Designing a minibinder against a cyanobacterial nucleotidyltransferase

The binder covers a largely helical surface of this nucleotidyltransferase, where nonpolar side chains lie among charged ones and neighboring loops. The binder has 63 residues and makes most of its contacts through helix 1, with others from helix 3.

Target sequence: MSSRTWKLRVRDILIAIESIRQRTSGLTYEAFSKNETLVDSILYKYVVIGEAARQIPEEIQKLAPDVPWRLMNDIRNVIAHEYFQVRLDIVWQGIHEELPLLVEPLQHLLESEAED

Starting binder: SEESAARIARFFLILFLNLMSPRSGNPEIVDSFYDKIKENPDMKMSEILELYDEFLEELKEAQ

All structures and binding changes here come from a computational model rather than from measurement. Mutations are always in the binder, and each variant is compared with its parent, the best design so far.

1. N18E+L19F+M45Y alters N18, hydrogen-bonded to the backbone of target R87; L19, against target I75, V78 and I79; and M45, on the target's D66–P68 loop. The model suggests that affinity falls. E18 adds a salt bridge to R87, but binder F11 and L15 lose target I90, and binder K38 nears the like-charged R87. These costs may outweigh the gain.

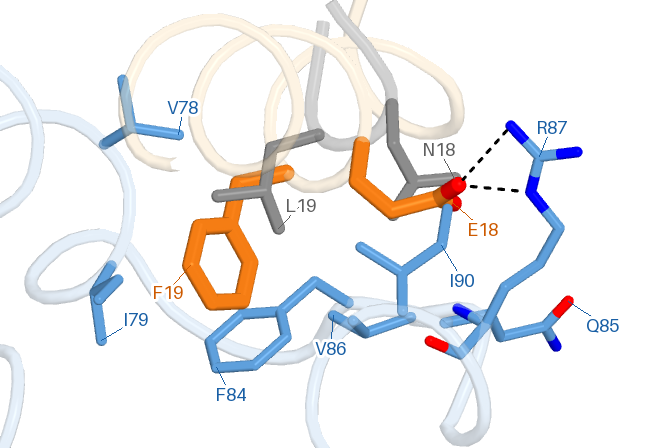
L19F and N18E near target V78, I79 and R87, with old side chains gray, new ones orange and target residues blue. In every panel, a dashed line is a polar contact in that particular model; the discussion ignores those that don't recur across predictions.

2. In F11H+L49M+Y52L, F11 starts against target Y46, I90, G94 and E98, L49 against target L71, and Y52 hydrogen-bonded to target D74. This variant is a better predicted binder and becomes the parent. H11 keeps its neighbors and hydrogen-bonds to Y46, M49 reaches target R70, and L52 gives up D74. Histidine plausibly suits a partly polar site, though the credit is shared.

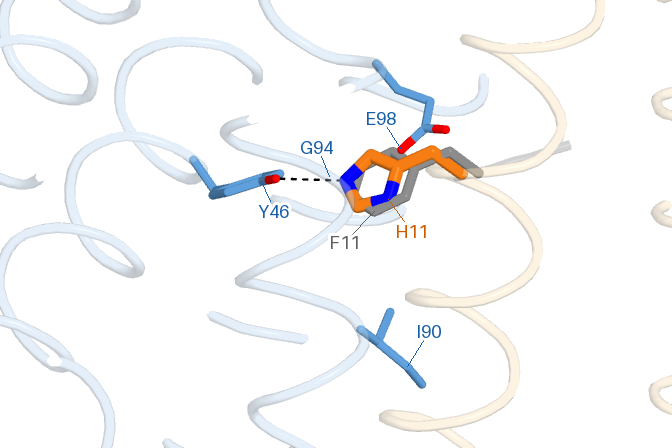
F11H among target Y46, I90, G94 and E98.

3. I8K+L13M+M20I replaces residues resting on target P68, L101 and L102 (I8), L71 (L13) and V78 (M20). The prediction is that binding weakens greatly. No reliable pose emerges; placing lysine's charge in the nonpolar site of I8 is a likely cause.

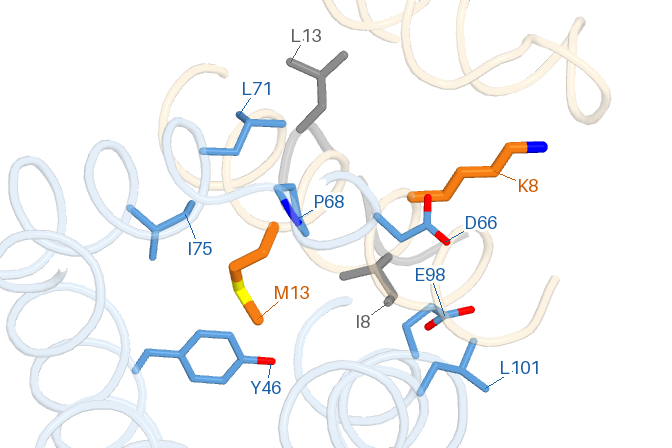
I8K and L13M, laid onto the parent's pose, near target P68, L71 and L101.

4. A9K+L13S+L15K changes A9, which grazes target P68 and L71; L13, also on L71; and L15, against target Y46, I75 and I90. One would expect far weaker binding than the parent's. The model cannot place this binder confidently, perhaps because charged and polar groups now face a greasy surface.

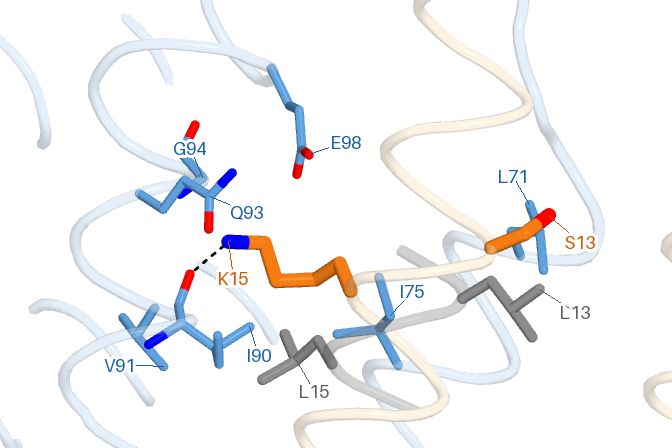
L15K and L13S near target L71, I75 and I90.

5. R7Y+I8K+F16V involves R7, salt-bridged to target E97 and E98; I8, in its nonpolar site; and F16, across target D74, I75 and V78. Our model estimates a steep loss of binding. The pose is uncertain, as it was with the earlier I8K, and removing the charge of R7 may compound the problem.

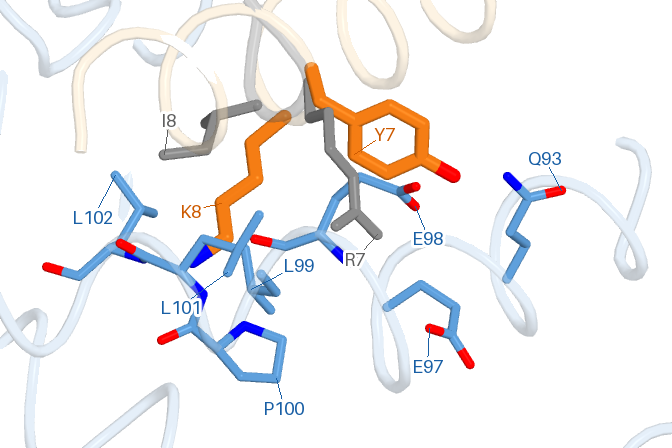
I8K and R7Y, laid onto the parent's pose, near target E97, E98 and L101.

6. I8L+F16W+N18Q changes I8 by target L101 and L102, F16 over target I75 and V78, and N18 at target R87. The model suggests much lower affinity. The new residues keep most contacts, while binder M20 loses target V78 and binder M45 loses target D66. These modest changes do not explain so large a drop.

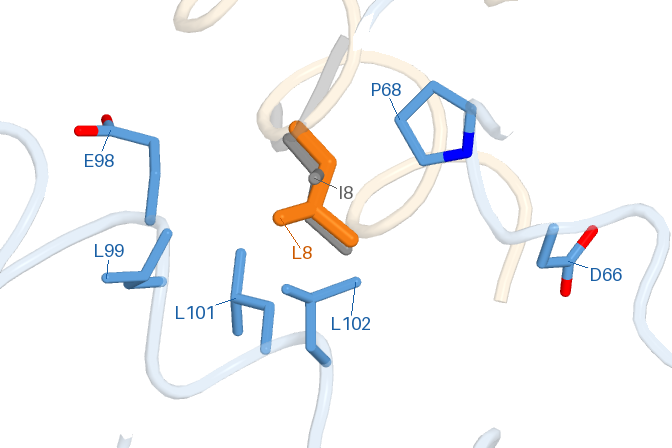
I8L near target P68, L101 and L102.

7. In A9E+F16H+L52Y, A9 begins at the edge of target P68, F16 on target I75 and V78, and L52 on target R70 and L71. The variant is predicted to be a far worse binder. Y52 regains its hydrogen bond to target D74, but H16 loses I75 and E9 presses on P68 and L71. Polar groups probably suit this nonpolar stretch poorly.

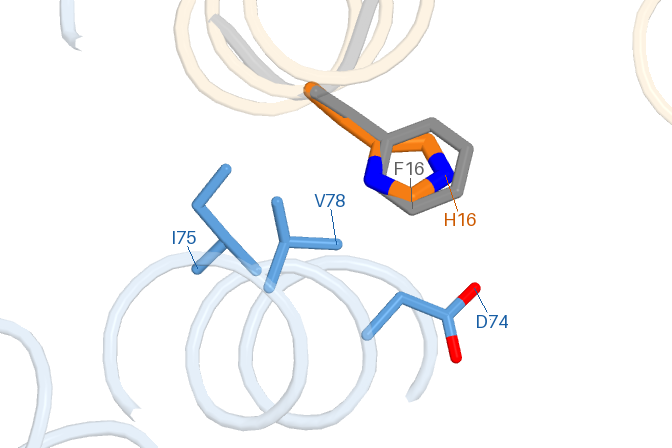
F16H beside target D74, I75 and V78.

8. A9V+L19K+I48E replaces A9 and I48, both just brushing target L71, and L19, nestled among target V78, I79, Y83 and V86. The forecast is that binding weakens sharply. No dependable pose results, and the cost of burying lysine at position 19 is one plausible reason.

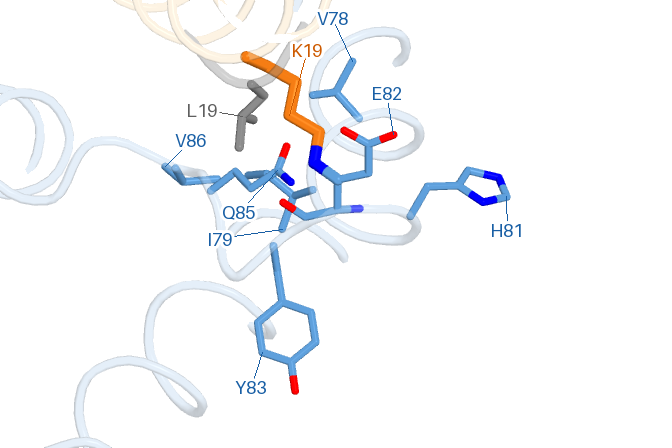
L19K near target V78, I79, Y83 and V86.

9. A5L+L13M+L15I alters A5 on target D66, L13 on target L71, and L15 on target Y46, I75 and I90. One would expect this variant to bind much more weakly. The binder shifts: I15 trades I75 and I90 for target L43 and V91, binder F12 leaves L71, and binder F16 leaves target V78. Shape seems to matter even when side chains stay nonpolar.

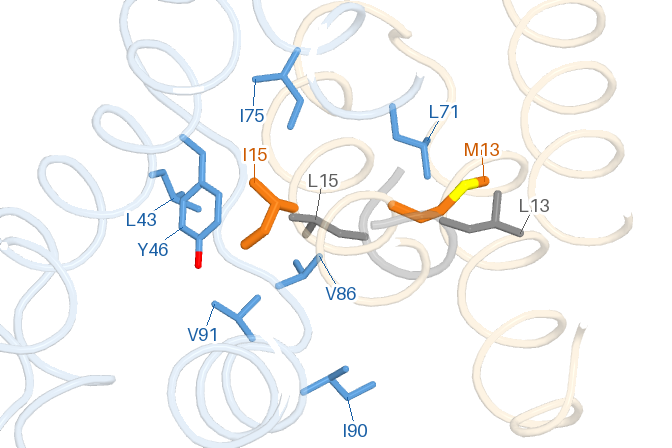
L15I and L13M near target Y46, L71, I75 and I90.

10. S1Y+R7S+I8T changes S1, with a backbone hydrogen bond to target D66; R7, paired with target E97 and E98; and I8, on target L101 and L102. Our model estimates greatly diminished binding. It finds no convincing pose, possibly because serine cannot form the salt bridges and threonine covers less nonpolar surface.

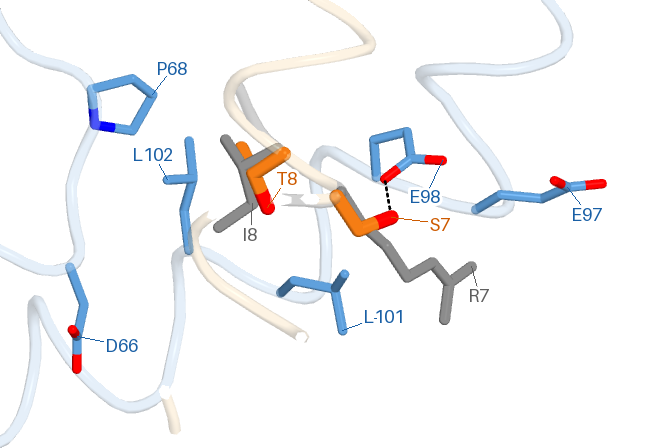
I8T and R7S near target E97, E98, L101 and L102.

11. In F12M+L15M+M20L, F12 starts surrounded by target Y46, L71, M72, I75, L99 and L102, with L15 on target I90 and M20 on target V78. The model suggests that affinity drops steeply. The placement is unreliable; flexible methionines may fill this region less well than the ring and branched chain they replace.

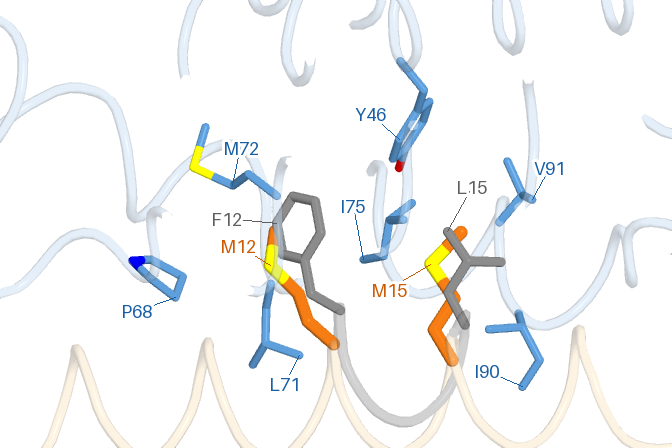
F12M and L15M near target Y46, L71, M72 and I75.

12. R23Y+D53Q+L56F changes R23, which skims target H81; D53, salt-bridged to target R70; and L56, which grazes R70. This variant is a worse predicted binder than the parent. Y23 rests on target E82 and F56 remains peripheral, while Q53 has no lasting contact. The lost salt bridge may be responsible.

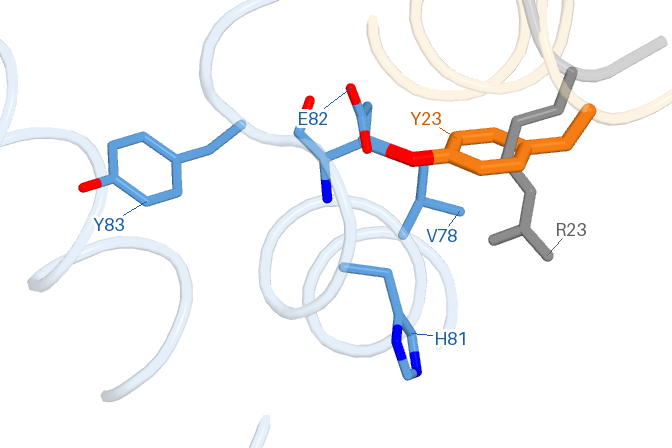
R23Y near target H81 and E82.

13. N18D+L19R+M45F alters N18 at target R87, L19 among target V78, I79, Y83 and V86, and M45 on target D66 and P68. The prediction is that binding weakens greatly. D18 keeps the backbone hydrogen bond without forming a salt bridge, and F45 loses D66. R19 bonds to the backbone of target E82 but abandons I79 and Y83, again suggesting that charge fits poorly here.

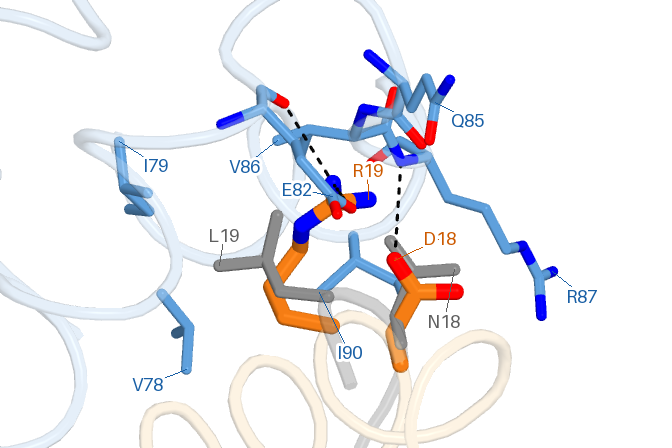
L19R and N18D near target I79, E82, V86 and R87.

14. L15M+L19V+D53Q replaces L15 on target I75 and I90, L19 on target I79, Y83 and V86, and D53 opposite target R70. One would expect far looser binding. M15 loses I75 and I90, the shorter V19 misses Y83 and V86, and Q53 only brushes R70. Poorer packing probably adds to the loss of the charge pair.

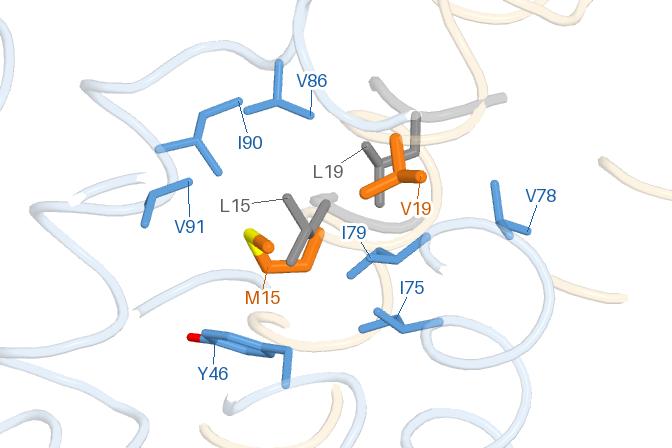
L15M and L19V near target I75, I79, V86 and I90.

15. In N18D+R23I+Y34F, N18 starts bonded to the backbone of target R87, R23 skims target H81, and Y34 in helix 2 has no stable target contact. Our model estimates stronger binding, and this variant becomes the parent. D18 keeps the hydrogen bond and adds a salt bridge to R87, I23 meets target F84, and F34 grazes R87. An acid at 18 did not suffice in variants 1 and 13, so any benefit may depend on retaining L19 or on the accompanying mutations.

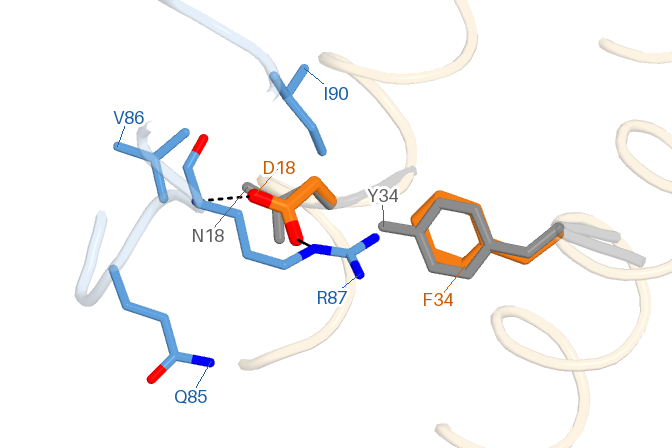
N18D and Y34F near target V86, R87 and I90.

16. I8S+L15A+D18Y changes I8 on target P68, L101 and L102, L15 on target Y46, I75 and I90, and D18 at target R87. The model suggests much lower affinity. No trustworthy pose appears, probably because two nonpolar anchors shrink while a charge pair disappears.

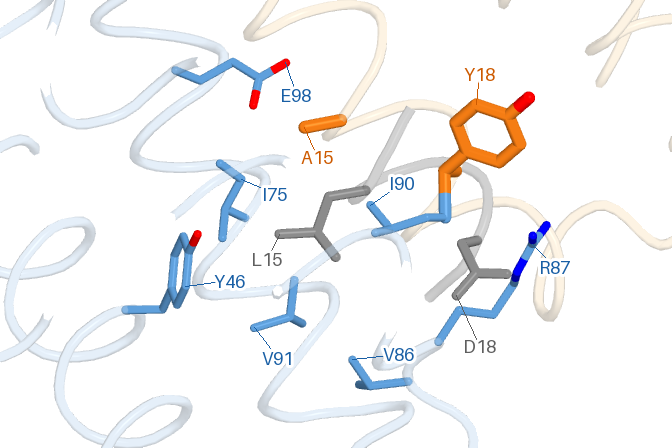
D18Y and L15A near target I75, R87 and I90.

The best design is variant 15, which carries F11H+L49M+Y52L and N18D+R23I+Y34F. It is predicted to bind better than the starting design, with a confidently modelled interface.

Final binder: SEESAARIARHFLILFLDLMSPISGNPEIVDSFFDKIKENPDMKMSEIMELLDEFLEELKEAQ

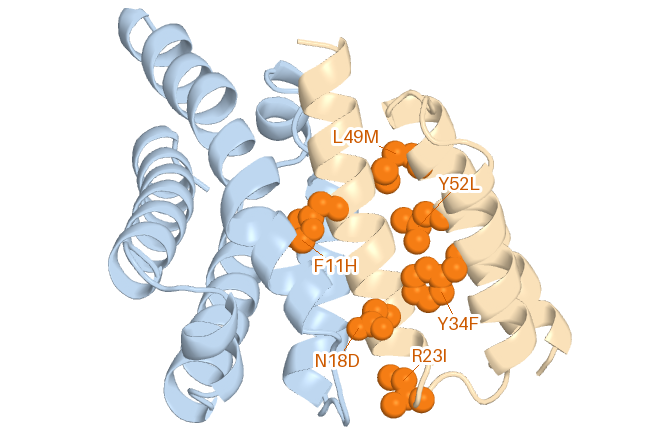
The final complex, with the target pale blue, the binder pale orange and side chains that differ from the start as orange spheres.

For this target, the predictions favor a closely fitted nonpolar face on binder helix 1: isoleucine at 8 against target P68, L101 and L102; phenylalanines at 12 and 16 around target I75; leucine at 15 against target Y46 and I90; and leucine at 19 against target I79 and V86. Every variant altering one of these fares worse, although mutations always come in groups, so individual effects remain inferences.

Around that face, the favored design places complementary polar groups: binder R7 with target E97 and E98, binder H11 with target Y46, binder D18 with target R87, and binder D53 with target R70. It also has nonpolar side chains at binder 23, beside target F84, and at 49 and 52, over target L71. The predictions argue against charging, shrinking or reshaping the central side chains, and against trading their packing for an extra hydrogen bond or salt bridge.